Designing a nanobody against a SET domain-containing protein

The target is a SET domain-containing protein from the Microgenomates group.

Target sequence: MYLPIKIGLSPTLKIRGIIAVEDICKDQIIERCPILLIEVKQESLIKDTPLNNYIFEWNKEYIAIVLGYGSLYNHSYRPNARYAHNYQDKLTIFRAIKDIKKGEEIFVNYNYVPTSKAKLDLEISSLDKTYNTKRLGKVR

Starting nanobody, numbered sequentially rather than by an antibody scheme: QVQLQESGGGLVQPGGSLRLSCAASGSLDDLFYVGWYRQPPGKQREWVATISNVDRILYADSVKGRFAISRDNAKNTVYLQMNDLKPEDTAVYYCNANKNGDLSWGQGTQVTVSS

A model of the two together, with the target as the first chain:
Amino acid sequence: MYLPIKIGLSPTLKIRGIIAVEDICKDQIIERCPILLIEVKQESLIKDTPLNNYIFEWNKEYIAIVLGYGSLYNHSYRPNARYAHNYQDKLTIFRAIKDIKKGEEIFVNYNYVPTSKAKLDLEISSLDKTYNTKRLGKVR
Amino acid sequence: QVQLQESGGGLVQPGGSLRLSCAASGSLDDLFYVGWYRQPPGKQREWVATISNVDRILYADSVKGRFAISRDNAKNTVYLQMNDLKPEDTAVYYCNANKNGDLSWGQGTQVTVSS
Repeated sequence: MYLPIKIGLSPTLKIRGIIAVEDICKDQIIERCPILLIEVKQESLIKDTPLNNYIFEWNKEYIAIVLGYGSLYNHSYRPNARYAHNYQDKLTIFRAIKDIKKGEEIFVNYNYVPTSKAKLDLEISSLDKTYNTKRLGKVR
Repeated sequence: QVQLQESGGGLVQPGGSLRLSCAASGSLDDLFYVGWYRQPPGKQREWVATISNVDRILYADSVKGRFAISRDNAKNTVYLQMNDLKPEDTAVYYCNANKNGDLSWGQGTQVTVSS
């Protein structure tokens, strides 16, 4: 159960990020993340907690917390990875879309489509100093 | 694996309309996103539009306001309504979807916008 990644400091965002600890080839699976489902009708219960900054869309009935390192990948409009849900096995899979060198941060586009330029309301804040993390916004 | 089949391409004059269909071999609810892409002559394939299983819709800037993506779950089909077509919209149009981490593409349908 070895992953080619670690938690480190994002050089560009100055918050937690996911850093490659070895070279990762294009199309390589980086991580298969288990998920925790939360019913959409219960989303309001987590709105005022840090958890609200780590949710993924799942389907019409559920939102997801992606476990492992899955909720810690940062957003970029020029990503080097993408995510996809496996509904049968209840996983979210992170896969490289280009070669990633050791020491590089791994990014996804929170709009799903790697080339999307759709504006996201992402805010980096000092309010959560425990993890040096910020609001990442809902991953769509 | 999901199988995808595009249809509805053809020859149309500038300003005209076409509706493309992407028929999936299984339920659209098993697919996180279904997307439309196009490959213009001599160019790389480019993203056009996507629709998610929660009806989140995104468009490339070049088609926003002219194209509309939609889906019909009963028919397991995603549509691309293309209005106000321009010569630069000429391309082979492909749909794709990701099922269980595996990306699948259709065979493509040709759209030609010409006088």

All structures and binding effects here are inferred by computation, not observed in experiments.

The binder's Phe32, in CDR1, rests against target Tyr83, His85, Tyr87 and Tyr112, and its Asn100, in CDR3, against target Asn86. Would a variant with Phe32 to Leu and Asn100 to Arg beat the starting baseline?

Prediction: Probably not; it falls far short, and no reliable complex emerges. Leucine may fit these aromatic neighbours less well than a flat ring, though the long, charged arginine could also be responsible.

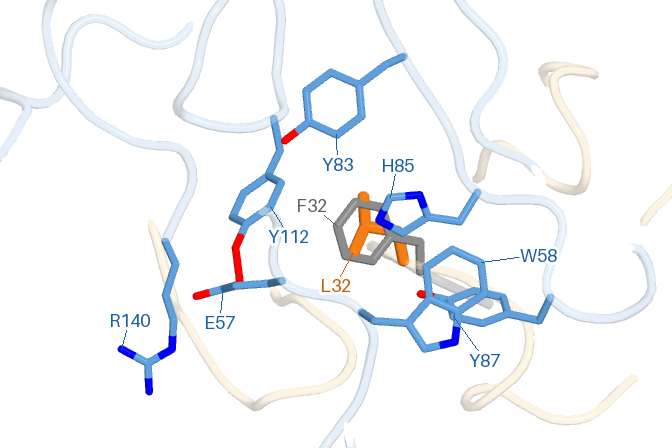
Phe32 to Leu (old side chain gray, new orange) among target Tyr83, His85, Tyr87 and Tyr112 (blue). Each close-up shows one of several predicted models, with close polar atoms joined by dashes; some don't hold up in repeat predictions, and the text doesn't count them.

The binder's Arg56, in CDR2, forms a salt bridge with target Glu57 and lies against the like-charged Arg140. Should I expect Arg56 to Glu, with Phe32 to Tyr in the aromatic cluster, to boost binding?

Prediction: No, expect a steep decline, with no dependable bound structure. Reversing the charge may turn attraction to target Glu57 into repulsion; the tyrosine's share is unknown.

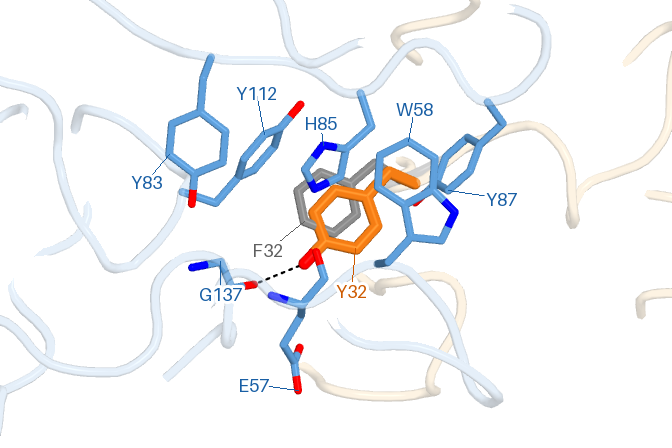
Phe32 to Tyr near target Glu57, Tyr83, His85 and Tyr112.

In CDR3, the binder's Gly101 only grazes target Ala84, His85, Ile93 and Arg95, and Asp102 has no lasting contact. Is complex formation favoured or disfavoured by Gly101 to Ala and Asp102 to Glu?

Prediction: Favoured, and this variant becomes the baseline. Ala101 nestles against target Tyr83 and Ile93, its backbone hydrogen bonding to Arg82 and Arg95, while Glu102 reaches target Arg95. The added methyl and longer acid plausibly seat the loop more closely.

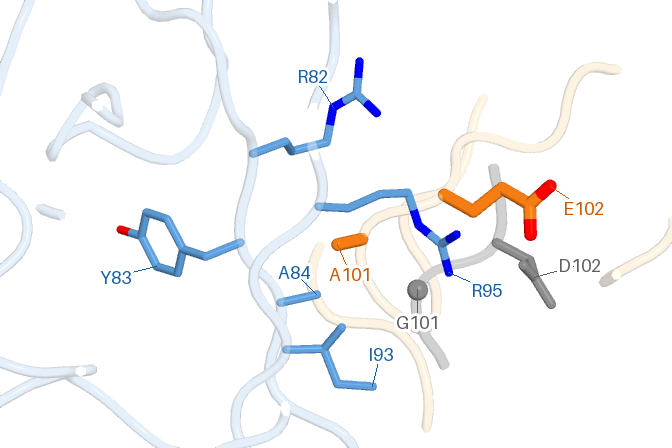
Gly101 to Ala and Asp102 to Glu near target Arg82, Tyr83, Ile93 and Arg95.

The binder's Phe32 now touches target Tyr83, Ala84, His85 and Tyr112, while Asn100 hydrogen bonds to target Asn86 and Arg95 and touches Ile93. What's the binding outcome of Phe32 to Tyr and Asn100 to Gln?

Prediction: A reduction. Tyr32 hydrogen bonds to target Glu57 but leaves Tyr83 and Ala84, and Gln100 shifts toward target Gln88. The new polar contacts may not repay the lost packing.

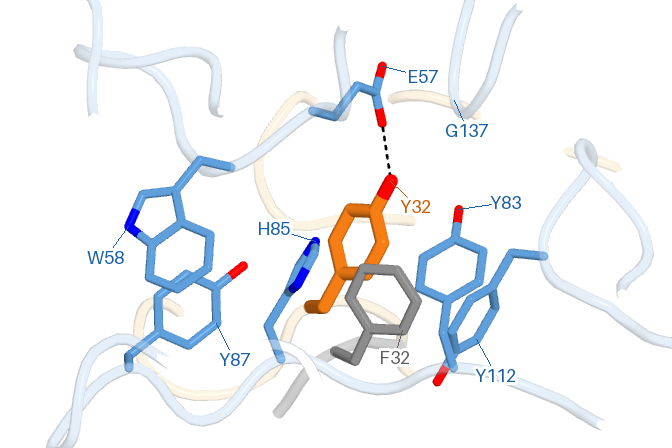
Phe32 to Tyr beside target Glu57, His85, Tyr87 and Tyr112.

The binder's Thr50, in CDR2, sits against target Val113. Assuming a variant with Thr50 to Glu and Phe32 to Leu in the aromatic cluster were built, would it beat the baseline?

Prediction: Probably not; it is far behind and yields no trustworthy complex. A charge beside valine may be costly, and Leu32 has now featured in large losses with different partners, which casts suspicion on it too.

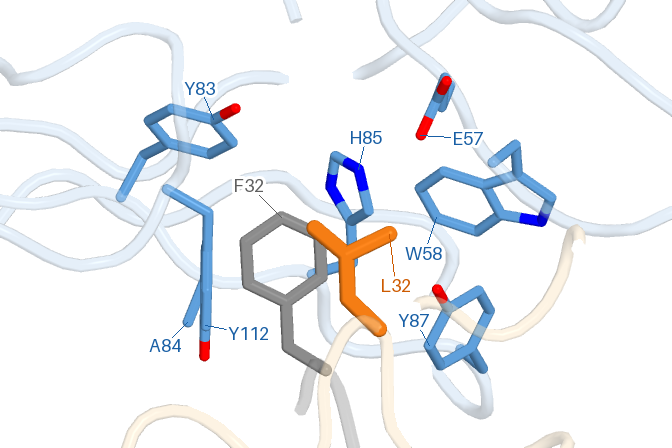
Phe32 to Leu amid target Tyr83, Ala84, His85 and Tyr112.

The binder's Arg56 pairs with target Glu57 and now lies along Tyr112 and Val139, while Phe32 occupies the aromatic cluster. Should I expect Phe32 to Trp and Arg56 to Gln to boost binding?

Prediction: No, expect a large decline. Trp32 spreads to target Glu57, Tyr87 and Gly137, but Gln56 touches only target Lys138. Broader ring contact apparently cannot offset the lost salt bridge, or the bulk is itself unwelcome.

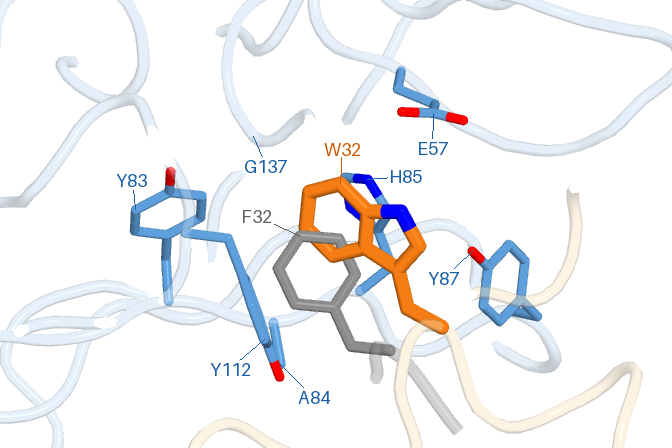
Phe32 to Trp with target Glu57, Tyr83, Tyr87 and Gly137.

In CDR3, the binder's Asn100 hydrogen bonds to target Asn86 and Arg95, and Leu103 leans on target Arg82. Is complex formation favoured or disfavoured by Asn100 to Ser and Leu103 to Pro?

Prediction: Disfavoured. Ser100 merely brushes target His85, Asn86 and Ile93, and Pro103 has no stable contact. Serine is probably too short, and proline may constrain the loop.

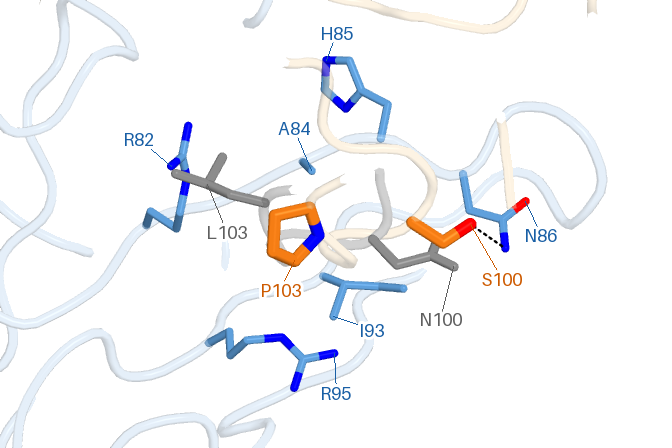
Asn100 to Ser and Leu103 to Pro near target Arg82, Asn86 and Arg95.

The binder's Asp30 and Leu31, in CDR1, only skim target Tyr87. What's the binding outcome of Asp30 to Gln and Leu31 to Arg?

Prediction: A large reduction, with no credible complex. Such slight contacts do not explain it; the loop's shape or charge may matter.

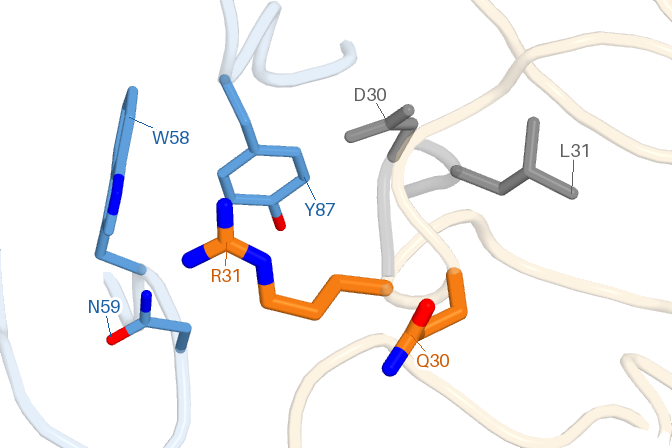
Asp30 to Gln and Leu31 to Arg near target Trp58, Asn59 and Tyr87.

In CDR1, the binder's Tyr33 covers target Tyr112 and Val113, and Leu31 skims Tyr87. Would a variant with Leu31 to Phe and Tyr33 to Gln outdo the baseline?

Prediction: Probably not; it falls short. Phe31 gains no real contact, and Gln33 keeps target Tyr112 but loses Val113. A ring likely suits this nonpolar patch better than an amide.

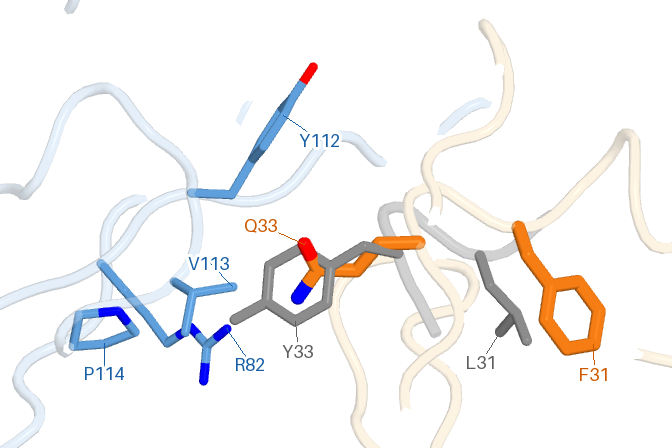
Leu31 to Phe and Tyr33 to Gln, with target Tyr112 and Val113.

In CDR2, the binder's Leu58 touches target Asn111, and Arg56 pairs with target Glu57. Should I expect Arg56 to Asn and Leu58 to Phe to boost binding?

Prediction: No, expect a sharp decline. Asn56 hydrogen bonds to target Glu57 and Arg140, and Phe58 still meets target Asn111. A short neutral amide may be a poor substitute for arginine's charge and reach.

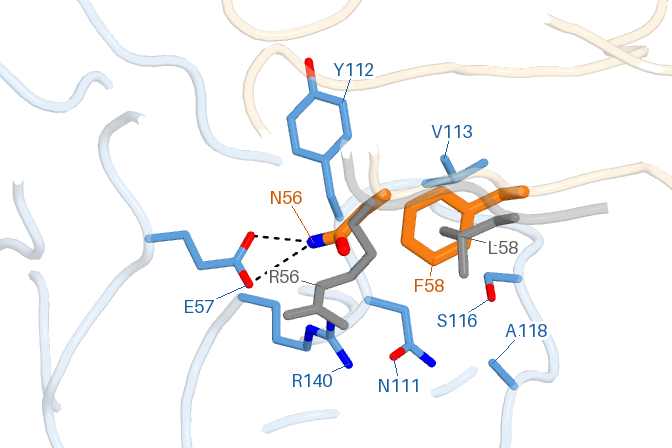
Arg56 to Asn and Leu58 to Phe near target Glu57, Asn111 and Arg140.

The binder's Asp55, in CDR2, forms a salt bridge with target Lys60, and Asn100 bonds to target Asn86 and Arg95. Is complex formation favoured or disfavoured by Asp55 to Ser and Asn100 to Tyr?

Prediction: Strongly disfavoured. Ser55 loses hold of the target, while Tyr100 lies against target Asn86 and hydrogen bonds to Gln88. The missing charge pair is a likely cost, though tyrosine's bulk may contribute.

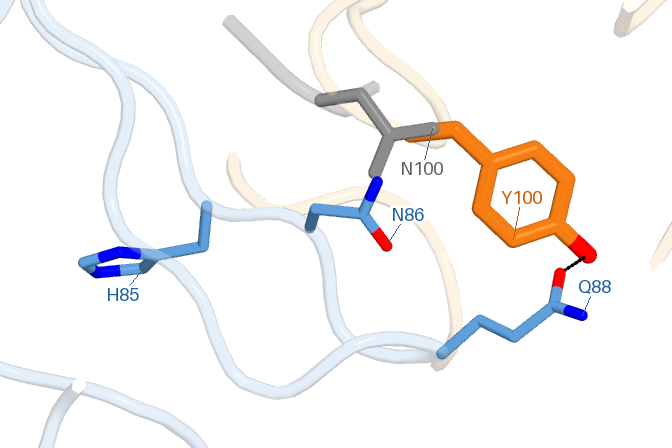
Asn100 to Tyr beside target His85, Asn86 and Gln88.

The binder's Tyr33 covers target Tyr112 and Val113, and Arg56 contacts target Glu57, Tyr112 and Val139. What's the binding outcome of Tyr33 to Asn and Arg56 to Met?

Prediction: A large reduction. Asn33 hardly reaches the target, and Met56 keeps the packing on target Tyr112 and Val139 without the salt bridge. Losing either the ring or the charge could account for it.

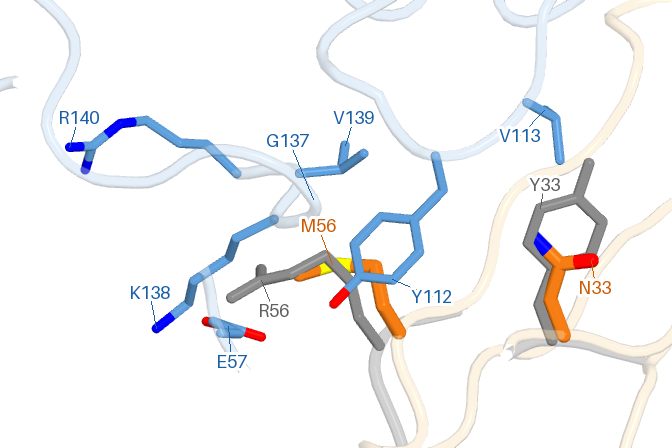
Tyr33 to Asn and Arg56 to Met near target Glu57, Tyr112, Val113 and Val139.

The binder's Thr50 touches target Val113, and Asn100 bonds to target Asn86 and Arg95. Assuming a variant with Thr50 to Ser and Asn100 to Gln were built, would it beat the baseline?

Prediction: Most likely, yes, and it becomes the baseline. Ser50 eases away from target Val113, while Gln100 hydrogen bonds to the backbone of target Tyr87 and Gln88, an arrangement that may suit this loop. Gln100 lost when paired with Tyr32, so either that tyrosine hurt or Ser50 helps.

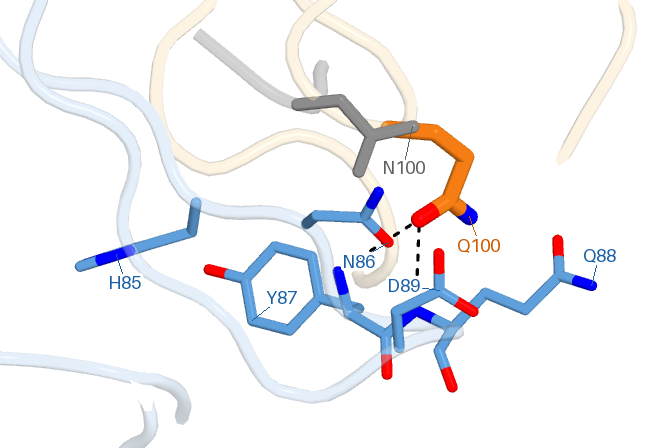
Asn100 to Gln alongside target Asn86, Tyr87 and Gln88.

In CDR3, the binder's Asn98 touches target Ala84 and hydrogen bonds to Tyr112, while Lys99 has no lasting contact. Should I expect Asn98 to Asp and Lys99 to His to boost binding?

Prediction: Yes, a boost is likely, and both mutations join the baseline. Asp98 keeps the old contacts and adds a salt bridge to target Arg82; His99 stays clear of the target. The charge pair is the likeliest reason, though it is not tested alone.

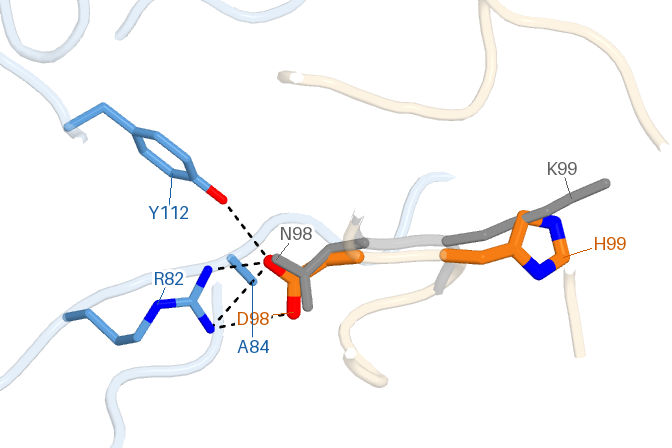
Asn98 to Asp and Lys99 to His near target Arg82, Ala84 and Tyr112.

The binder's Gln100 lies along target Asn86, Tyr87 and Gln88, and Glu102 now only brushes target Arg95. Is complex formation favoured or disfavoured by Gln100 to Asn and Glu102 to Asp?

Prediction: Neither; it is about unchanged, so the baseline stays. Asn100 still bonds to the backbone of target Tyr87 and Gln88, and Asp102 gives up a marginal contact. Either amide seems adequate here.

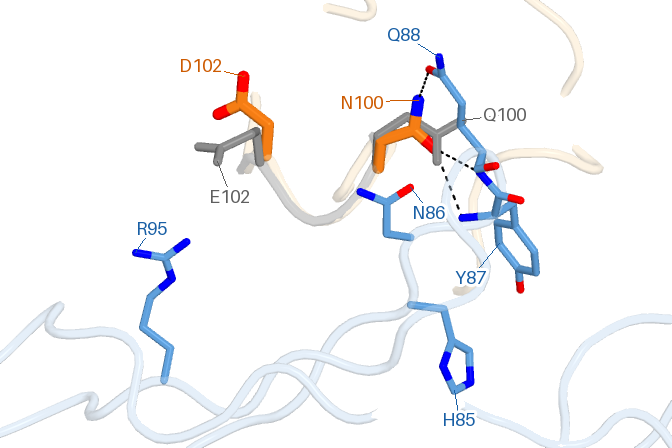
Gln100 to Asn and Glu102 to Asp near target Tyr87, Gln88 and Arg95.

The binder's Phe32 now touches target Glu57, Tyr83, His85, Tyr87 and Tyr112, and Asp55 pairs with target Lys60. What's the binding outcome of Phe32 to His and Asp55 to Glu?

Prediction: No meaningful shift, and the baseline stays. His32 leaves target Tyr83 but hydrogen bonds to Glu57 and His85, and Glu55 keeps the salt bridge. Preserving a compact ring and a negative charge probably explains the tie.

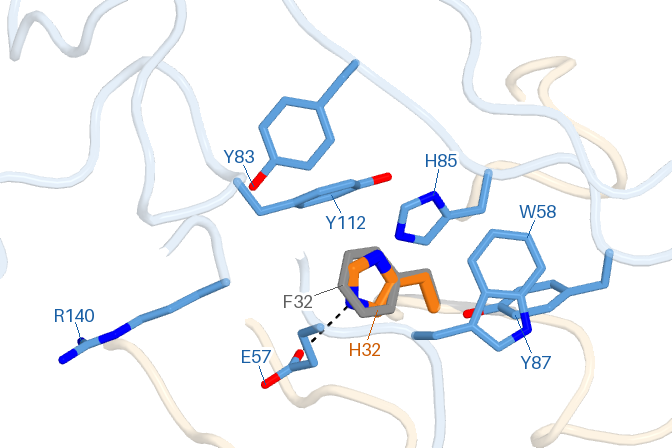
Phe32 to His among target Glu57, His85, Tyr87 and Tyr112.

The binder's Tyr33 rests on target Tyr112, and Val54, in CDR2, on target Asn59 and Lys60. Would a variant with Tyr33 to Gln and Val54 to Ile beat the baseline?

Prediction: Probably not; it falls short. Gln33 still touches target Tyr112 and Ile54 extends to target Glu57, but the binder's Phe32 slips off target Tyr83. Gln33 recurs in a loss, suggesting that the ring matters.

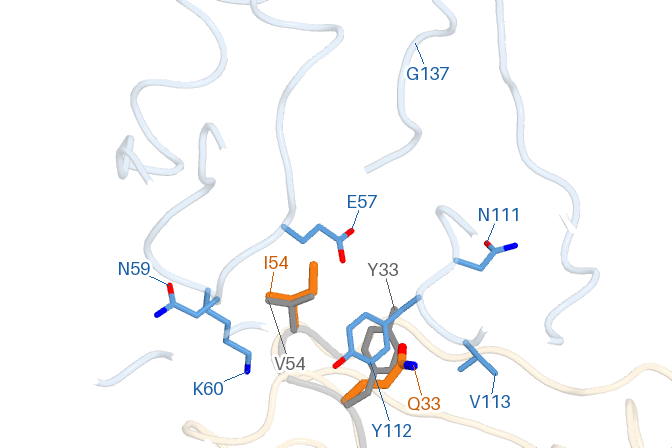
Tyr33 to Gln and Val54 to Ile near target Glu57, Asn59, Lys60 and Tyr112.

The binder's Asp55 pairs with target Lys60, while Arg56 now just grazes target Val139. Should I expect Asp55 to Tyr and Arg56 to Gly to boost binding?

Prediction: No, expect a severe decline, with no reliable complex. Tyrosine cannot supply the charge for target Lys60, and glycine may loosen CDR2.

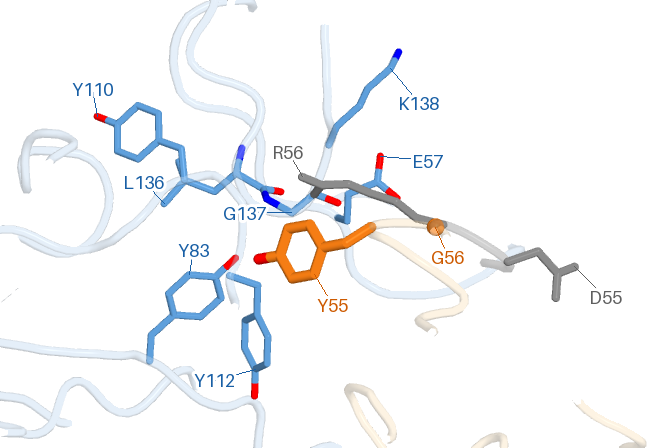
Asp55 to Tyr and Arg56 to Gly, with target Glu57, Tyr112 and Lys138.

The best design overall carries Thr50 to Ser, Asn98 to Asp, Lys99 to His, Asn100 to Gln, Gly101 to Ala and Asp102 to Glu, and is predicted to bind far better than the start.

Final sequence: QVQLQESGGGLVQPGGSLRLSCAASGSLDDLFYVGWYRQPPGKQREWVASISNVDRILYADSVKGRFAISRDNAKNTVYLQMNDLKPEDTAVYYCNADHQAELSWGQGTQVTVSS

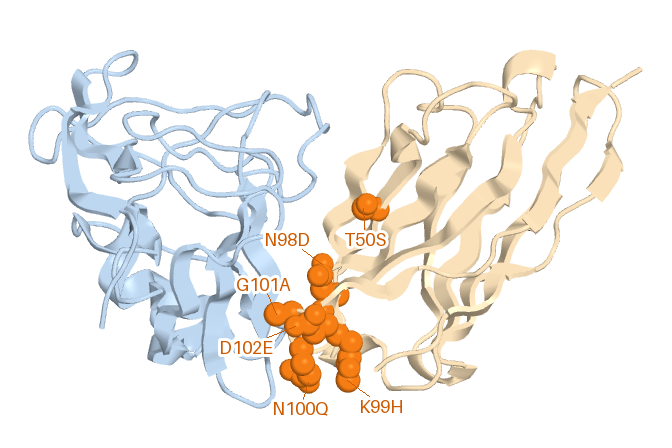
The final complex, with the target pale blue, the binder pale orange and the changed side chains as orange spheres.

What does this target want from a binder? Since mutations come in pairs, individual roles are inferred. The predictions favour a compact ring, Phe or His, at binder position 32 among target His85, Tyr87 and Tyr112, and tyrosine at 33 against Tyr112. They favour acids at binder positions 55 and 98, facing target Lys60 and Arg82, an amide at 100 along target Asn86 to Gln88, and alanine at 101 against target Ala84 and Ile93. The binder's Trp47 and Leu58 on target Val113, and Asn53 and Val54 beside target Asn59, complete the modelled interface.

The predictions argue against leucine or larger rings at binder position 32, amides at 33, an acid at 50, loss of the charge at 55, and Ser, Tyr or Arg at 100. They also favour leaving the binder's Asp30, Leu31 and Arg56 alone. Every variant replacing Arg56 fares far worse, even when that residue's modelled contact is slight.